User: The target is a GIY-YIG domain-containing protein.

Target sequence: METYSVYIITNKPKGVLYIGVTKDLKRRIRQHKNKVHPTTFSARYNLNILVYFENHEEKESALLREKRIKKWNRDWKVELIEKTNPNWEDLISEIK

Starting minibinder: QMSRDERERARFRRRLVRDFMELLREGNFLSARDILEGFELDDAQIAFMRRELKRYEREFANQ

Predicted structure:
């Protein structure tokens, strides 16, 4: 059984948003935080705070969800984040 | 009238478009596509970047 995570990272509370999907959320977030590779988003943009994630058992479900969230206006994305994470705290410690 | 946060995000998005174009010129389509598809961008920026990505990919395919 595989888990696919739809996730949102930012540079600061109410900052710029990046939305992605991954099979290994902890590894992906560490890549975003790692500055060893200067061409990665984390090294270049300091986008390293995990502010939202949700898990899916199927890849297709995660990809569809990601596409839907990406099409939302910003207010809906912010509402999604704040519903479970009103203070925009880094959720990296909550990844299993 | 834009707030400070909105101005900072707009400046950030302009930087993203600039870096996207640099990656296209370098032939780094994976990184360029990651910027276009992952970051929250405005509709005009998305349309421009999609056109440029298609153009550069086509040019490389004809080499």
């Amino acid at each position: 059984m595989e888990t696919y995570s739809v996730y949102i990272i930012t540079n600061k509370p109410k900052g710029v948003l990046y939305i992605g999907v991954t099979k290994d959320l902890k590894r992906r977030i560490r890549q975003h935080k790692n500055k060893v590779h200067p061409t990665t988003f984390s090294a270049r943009y300091n986008l390293n705070i995990l502010v939202y994630f949700e898990n899916h058992e199927e890849k297709e479900s995660a990809l569809l969800r990601e596409k839907r969230i990406k099409k939302w206006n910003r207010d809906w994305k912010v509402e999604l984040i704040e519903k479970t994470n009103p203070n925009w705290e880094d959720l990296i410690s909550e990844i299993k | 009238q834009m707030s400070r946060d909105e101005r900072e995000r707009a400046r950030f998005r302009r930087r993203l478009v600039r870096d996207f174009m640099e990656l296209l010129r370098e032939g780094n389509f994976l990184s360029a596509r990651d910027i276009l598809e992952g970051f929250e961008l405005d509709d005009a920026q998305i349309a421009f970047m999609r056109r440029e990505l298609k153009r550069y990919e086509r040019e490389f395919a004809n080499q």

Advisor: All structures and outcomes here are computed predictions, not experimental measurements.

User: Are the binder edits D34M, I35V and E40W together expected to increase affinity for the target?

Advisor: No; a large decrease is expected. In the starting design, our reference, binder D34 hydrogen-bonds to target Y18, and both D34 and I35 lie against target F41. Binder E40 pairs its backbone with that of target L17 and forms a salt bridge with target R74. The mutant cannot be placed reliably, plausibly because it gives up both acidic groups while shortening a hydrophobic side chain.

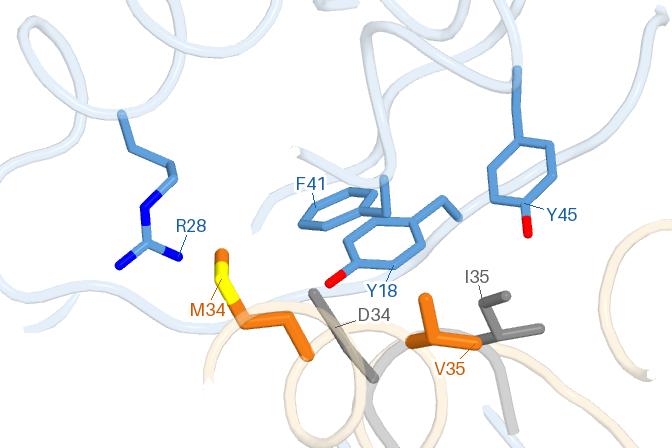
D34M and I35V near target Y18, R28, F41 and Y45, with old side chains gray, new ones orange and target residues blue. Throughout, dashed lines are the polar contacts of just the one model drawn; a bond that most other predictions lack is treated as absent in the text.

User: Classify the L16M, F39G mutant as affinity-enhancing, affinity-reducing or neutral.

Advisor: Strongly affinity-reducing, by prediction. Binder L16 rests on target Y45, while F39, in the loop after the binder's second helix, nestles among target V16, Y18, F41, Y45 and L47. No dependable complex emerges for the mutant. Glycine would leave that hydrophobic patch uncovered, making F39G the likelier cause, though it is not tested alone.

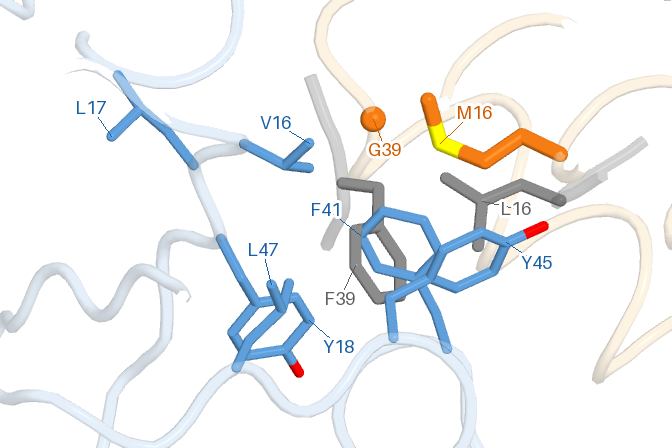
F39G and L16M with target V16, Y18, F41, Y45 and L47.

User: How would F12M, G38H and I46K change the interaction?

Advisor: They should strengthen it, and this mutant becomes the reference. Binder G38, at the end of the second helix, offers only a backbone hydrogen bond to target I19. H38 keeps it, leans on target Y18, and adds hydrogen bonds to the target's I19 backbone and K70. A ring that can both donate and accept hydrogen bonds seems well suited to this strand edge.

Binder M12 covers target V16, Y45 and L47 as F12 does, and binder K46 only grazes target K70. Elsewhere, binder L23 and S31 reach target F41, while binder D19 loses its salt bridge to target R44. The histidine is the most apparent explanation, but the gain belongs to the combination.

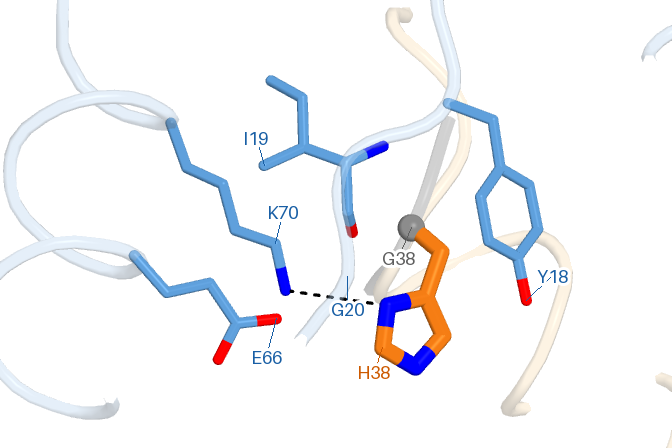
G38H with target Y18, I19, G20, E66 and K70.

User: Could L16M and F39G weaken the interaction in this new reference?

Advisor: Yes, they are predicted to weaken it greatly. Binder L16 still meets target Y45 in the reference, and binder F39 touches target Y18, F41, S42 and L47. The mutant again has no trustworthy placement, so H38 apparently cannot compensate for this pair of edits.

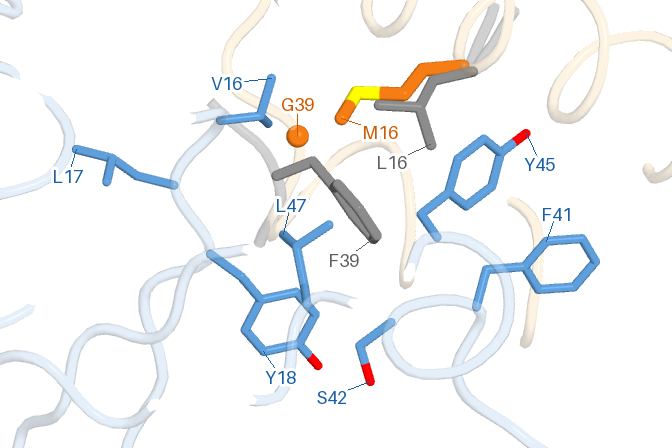
F39G and L16M overlaid on the reference pose, with target Y18, F41, S42, Y45 and L47.

User: Evaluate R9E, L16I and D19F: better binder, worse binder or equivalent?

Advisor: A worse binder, as modelled. In the binder's first helix, R9 hydrogen-bonds to the target's K14 backbone and lies along target G15, V16 and R74. E9 turns the like-charge pairing with R74 into a salt bridge but loses the other contacts. Binder I16 moves from target Y45 to V16 and F41, and binder F19 trades a hydrogen bond to target Y45 for contact with F41 and R44. The new charge pair may not repay those losses.

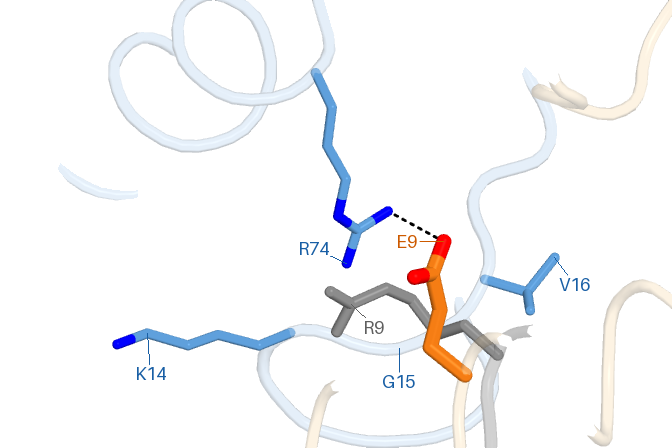
R9E with target K14, G15, V16 and R74.

User: Are H38F and F39A expected to increase affinity?

Advisor: No; a steep drop is expected, with no reliable bound arrangement. Phenylalanine cannot make the side-chain hydrogen bonds that binder H38 offers target I19 and K70, and alanine is probably too small to replace binder F39 against target Y18, F41 and L47. An aromatic ring one position earlier seems to be no substitute.

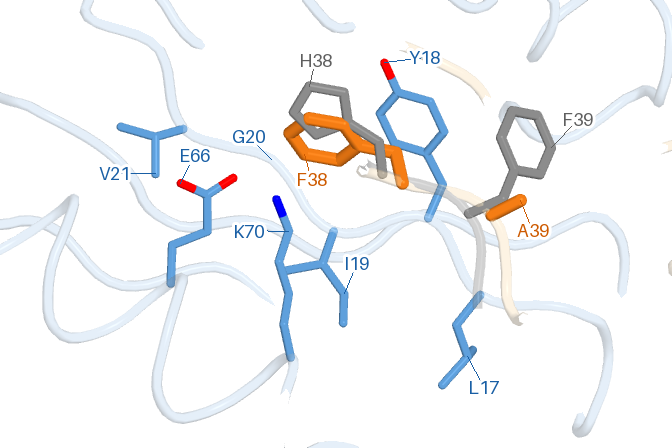
H38F and F39A overlaid on the reference pose, with target Y18, I19, E66 and K70.

User: Is the R9Q, M12Y mutant affinity-enhancing, affinity-reducing or neutral?

Advisor: Affinity-reducing, in the prediction. Binder Q9 keeps contact with target R74 but lets go of K14, G15 and V16. Binder Y12 retains target V16 and Y45 but loses L47. Binder D19 regains its salt bridge to target R44, yet the thinner coverage of hydrophobic surface may matter more.

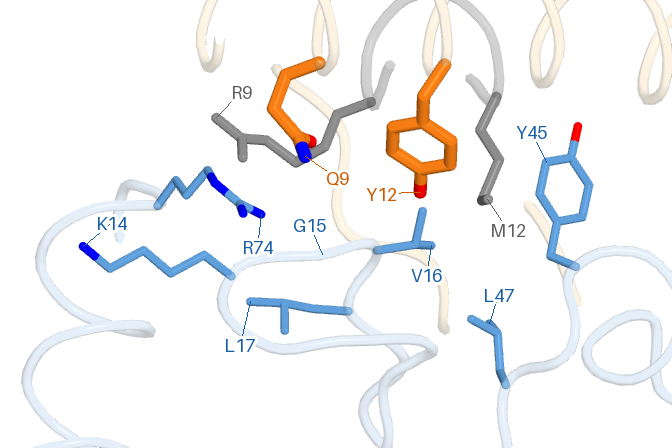
R9Q and M12Y with target K14, V16, Y45, L47 and R74.

User: How would L30K, D34E and F39Q change the interaction?

Advisor: They are predicted to weaken it severely, leaving the binder's position uncertain. In the reference, binder L30 only brushes target T39, while binder D34 hydrogen-bonds to target Y18, a geometry that the longer glutamate could disturb. The stronger suspect is F39Q, which puts a polar amide where a ring meets target Y18, F41 and L47.

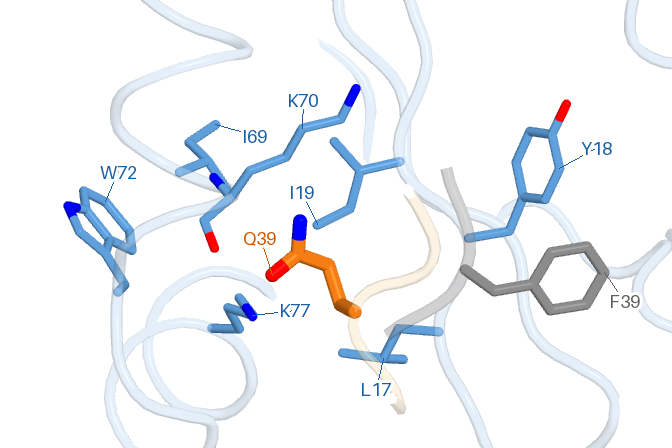
F39Q overlaid on the reference pose, with target L17, Y18, I19 and K70.

User: Could E8L, I35V and E40D weaken the interaction?

Advisor: Yes, a large loss is predicted. Leucine cannot keep binder E8's salt bridge to target K12, valine offers target F41 less surface than binder I35, and aspartate shortens the acid facing target R74. With no credible complex to inspect, the blame cannot be divided among them.

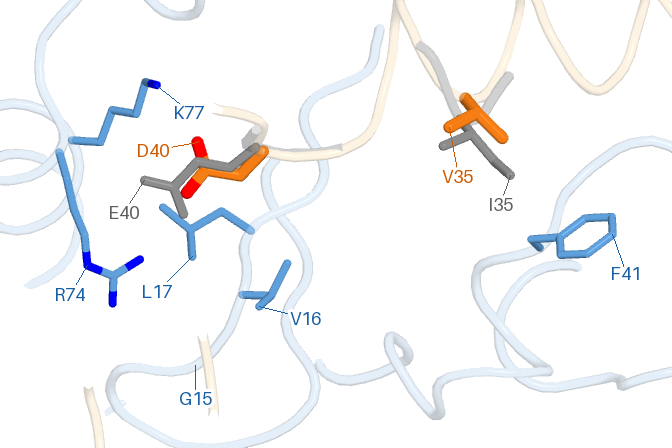
E40D and I35V overlaid on the reference pose, with target L17, F41, R74 and K77.

User: Evaluate R9L, R15V and D42A: better, worse or equivalent?

Advisor: A better binder by prediction, and the new reference. Binder L9 gives up the hydrogen bond to target K14 but stays against target V16 and R74. It plausibly preserves the nonpolar contact of arginine's stem without bringing a positive charge to R74. Binder V15 only skims target Y45, where R15 makes fuller contact, and binder position 42 has no lasting contact either way. Binder D19 also recovers its salt bridge to target R44, and binder E40 reaches target K77. No single edit can be credited.

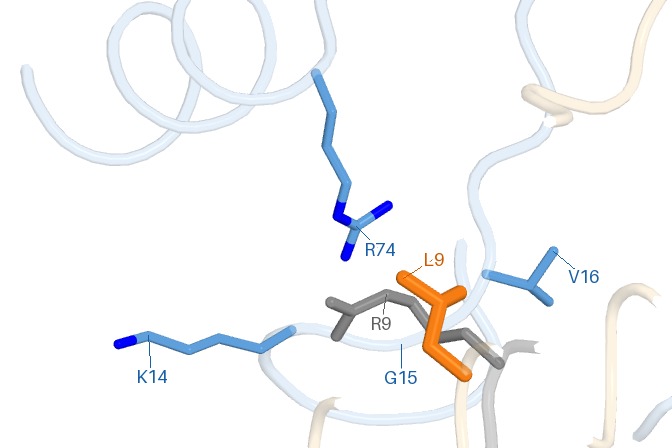
R9L with target K14, G15, V16 and R74.

User: Are D5Y, L9R and L16M expected to raise affinity?

Advisor: No; it is expected to fall sharply. In the reference, binder D5 just reaches target K12, L9 sits on target V16 and R74, and L16 on target Y45. Restoring a positive charge beside R74 may contribute, but the mutant's placement is too uncertain to show the cause.

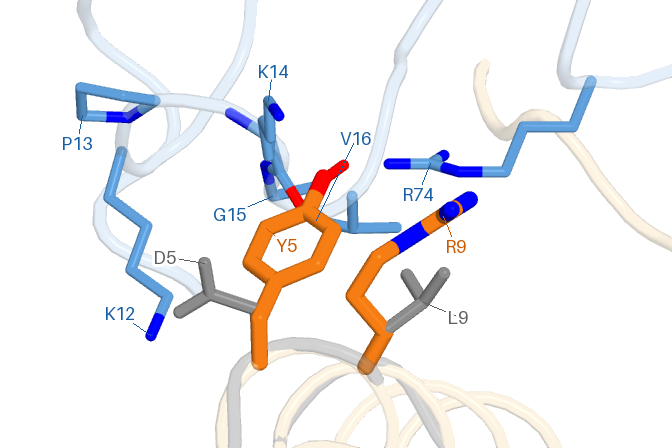
L9R and D5Y overlaid on the reference pose, with target K12, K14, V16 and R74.

User: Classify L9R with F39G: enhancing, reducing or neutral?

Advisor: Predicted to be strongly affinity-reducing, with no settled binding mode. The binder loses the ring that covers target V16, Y18, Y45 and L47, along with the leucine that also touches V16. Both edits probably undermine the same hydrophobic region.

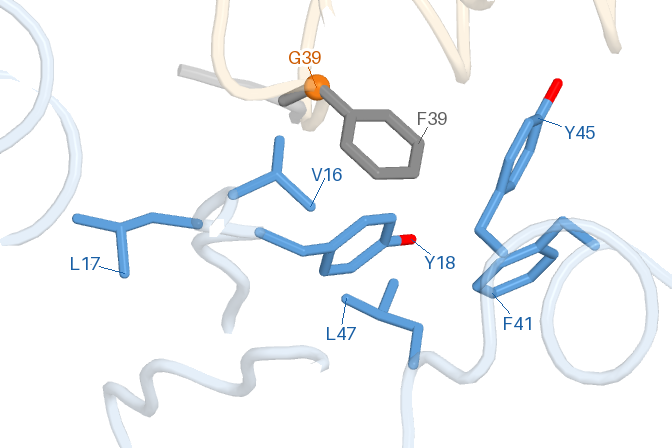
F39G overlaid on the reference pose, with target V16, Y18, Y45 and L47.

User: How would L9R, L30Q and S31A change the interaction?

Advisor: They should weaken it greatly. The binder is modelled in a different orientation, where R9 has no stable partner in place of L9's contacts with target V16 and R74. Binder positions 30 and 31, previously free, now engage: Q30 meets target R74 and A31 meets target F41. These contacts probably reflect the rearrangement more than any local improvement.

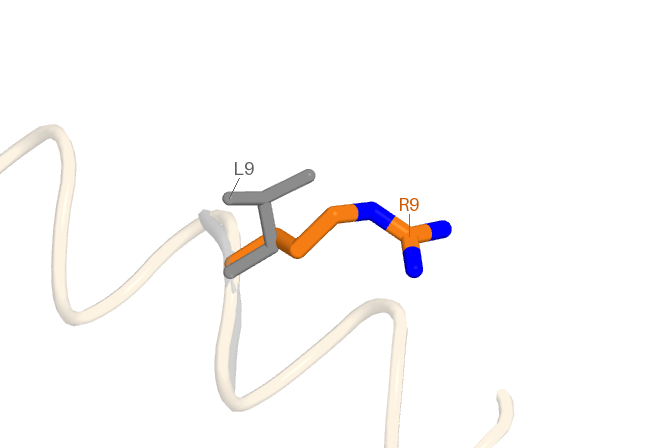
L9R with the reference binder overlaid on the mutant's pose, and no target residue near enough to draw.

User: Could L9R, L16M and S31A weaken the interaction?

Advisor: Yes, the predicted weakening is large. The edits alter the binder leucines facing target V16, R74 and Y45, plus a serine with no persistent contact. No convincing complex results, so the cause is unclear, though L9R is a recurring suspect.

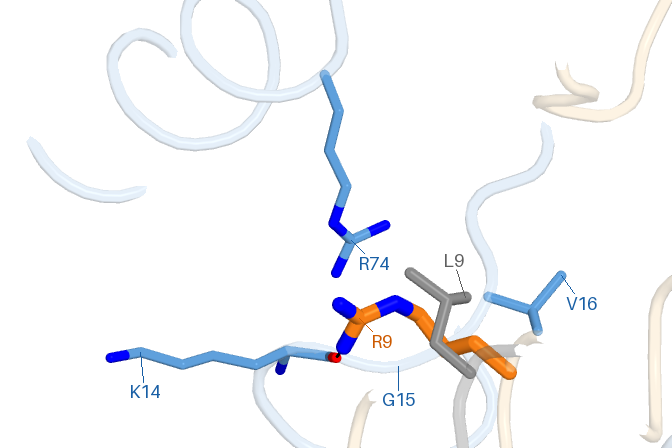
L9R with target K14, G15, V16 and R74.

User: Evaluate L9R, V15K and L16M: better, worse or equivalent?

Advisor: A worse binder, as computed. Binder R9 recovers its hydrogen bond to the target's K14 backbone, and binder K15 and M16 both lie against target Y45, so methionine can fit there. However, R9 sits near target R74 and K15 near target R44. Repulsion at these sites may outweigh the added contacts.

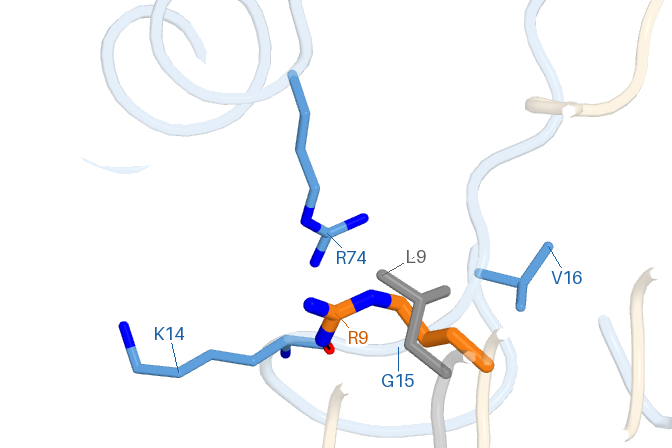
L9R beside target K14, G15, V16 and R74.

User: Are E26K and S31A expected to increase affinity?

Advisor: Yes, an increase is expected, and both edits join the reference. Binder position 26 makes no regular contact before or after. Binder A31 lightly brushes target F41, which binder D34 now touches too. Alanine favors helices and might steady the second one, but the contacts explain little of the gain. Its acceptance here suggests that S31A is not the main problem in the earlier mutants carrying it.

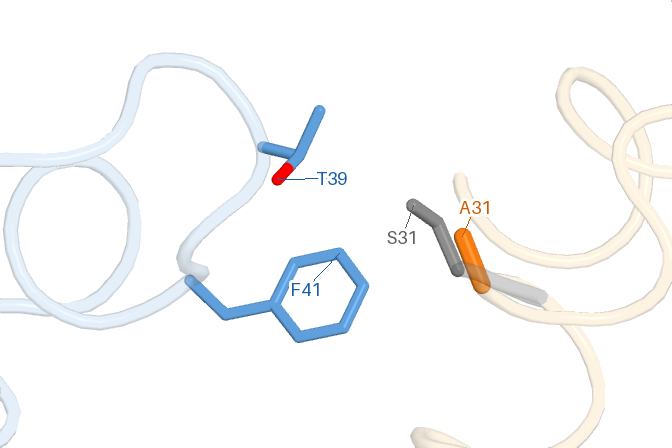
S31A with target T39 and F41.

User: Classify D5Y with L9R: enhancing, reducing or neutral?

Advisor: Strongly affinity-reducing, as modelled. Binder Y5 exchanges a salt bridge with target K12 for contact with K14. Binder R9 again bonds to the target's K14 backbone while bringing its charge close to R74. Farther away, binder D34, I35 and F39 all lose target F41, suggesting that changes in the first helix can loosen the other side of the interface.

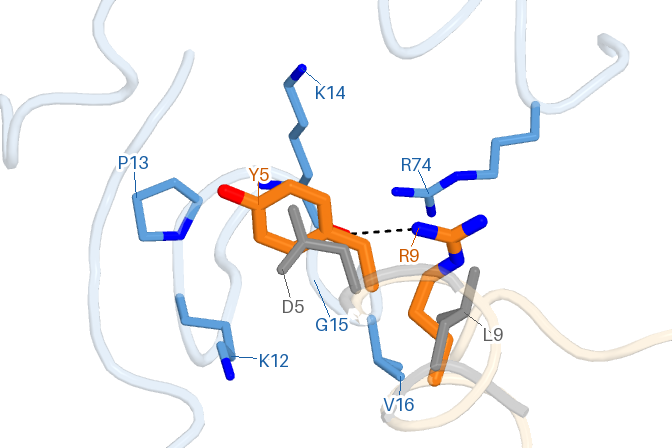
L9R and D5Y with target K12, K14, V16 and R74.

User: How would E8D and E40D change the interaction?

Advisor: They are predicted to strengthen it, making this mutant the reference. Both acids shorten but keep their salt bridges, binder D8 to target K12 and binder D40 to target R74. D8 now also nestles against K12. D40 no longer lies along R74, but adds another hydrogen bond to the target's L17 backbone. The shorter side chains may simply fit more closely. The earlier loss involving E40D therefore seems more likely due to E8L, I35V or the different background.

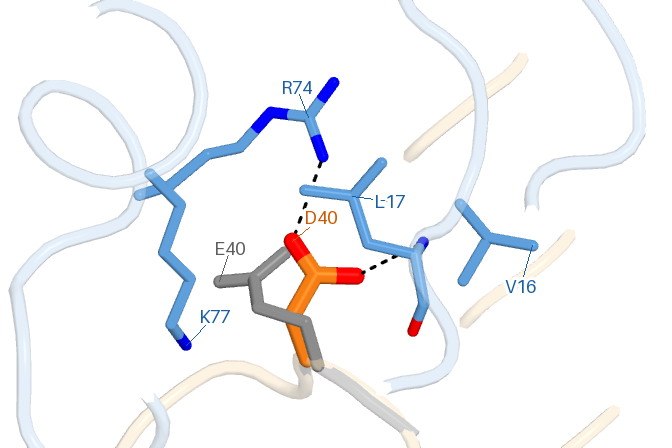
E40D with target V16, L17, R74 and K77.

User: Could M12L, R13Y and D19E weaken the interaction?

Advisor: Yes, weaker binding is predicted, so the reference stands. Binder L12 adds target F41 and Y45 to its V16 contact, and binder Y13 replaces a like-charge approach to target R74 with a hydrogen bond. But binder E19 turns toward target T39, T40 and the F41 backbone, abandoning D19's salt bridge to R44 and hydrogen bond to Y45. Binder L16 also leaves target Y45 for F41. Losing that hold on the target helix may cost more than the new contacts provide.

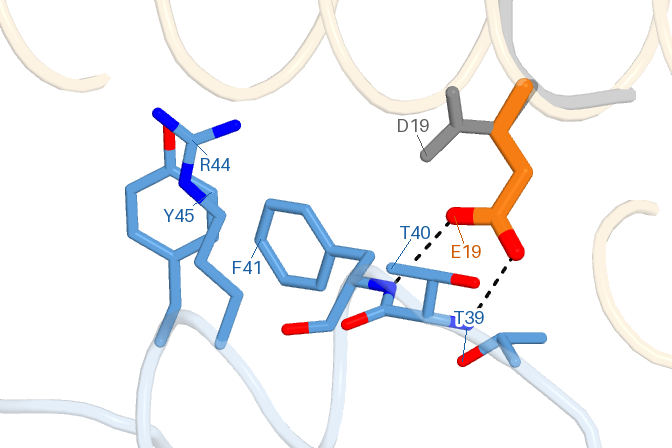
D19E with target T39, T40, F41, R44 and Y45.

User: Which design is best overall?

Advisor: The current reference, which is predicted to bind far better than the start. It carries E8D, R9L, F12M, R15V, E26K, S31A, G38H, E40D, D42A and I46K.

Its sequence is: QMSRDERDLARMRRVLVRDFMELLRKGNFLAARDILEHFDLADAQKAFMRRELKRYEREFANQ

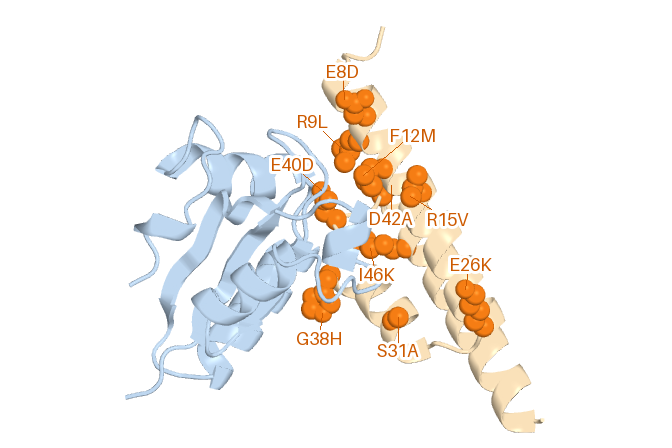
The whole final complex, with the target pale blue, the binder pale orange and side chains that differ from the start as orange spheres.

User: What does this target want from a binder?

Advisor: The predictions favor a hydrophobic center bordered by acids, although the grouped edits make each preference an inference. Along the target's L17 to I19 strand, they favor binder H38 for hydrogen bonds to target I19 and K70, F39 to cover target V16, Y18, Y45 and L47, and the short acid D40 for the target's L17 backbone and R74. Binder D34 and I35 support this segment against target Y18 and F41.

On the binder's first helix, they favor nonpolar L9 and M12 against target V16, and L16 against target Y45. Acids suit the edges, with binder D5 and D8 near target K12 and K14, and binder D19 engaging target R44 and Y45.

They disfavor small or polar replacements for binder F39, positive charges at binder positions 9 and 15 facing the target's arginines, and swapping the interface acids for bulky uncharged residues.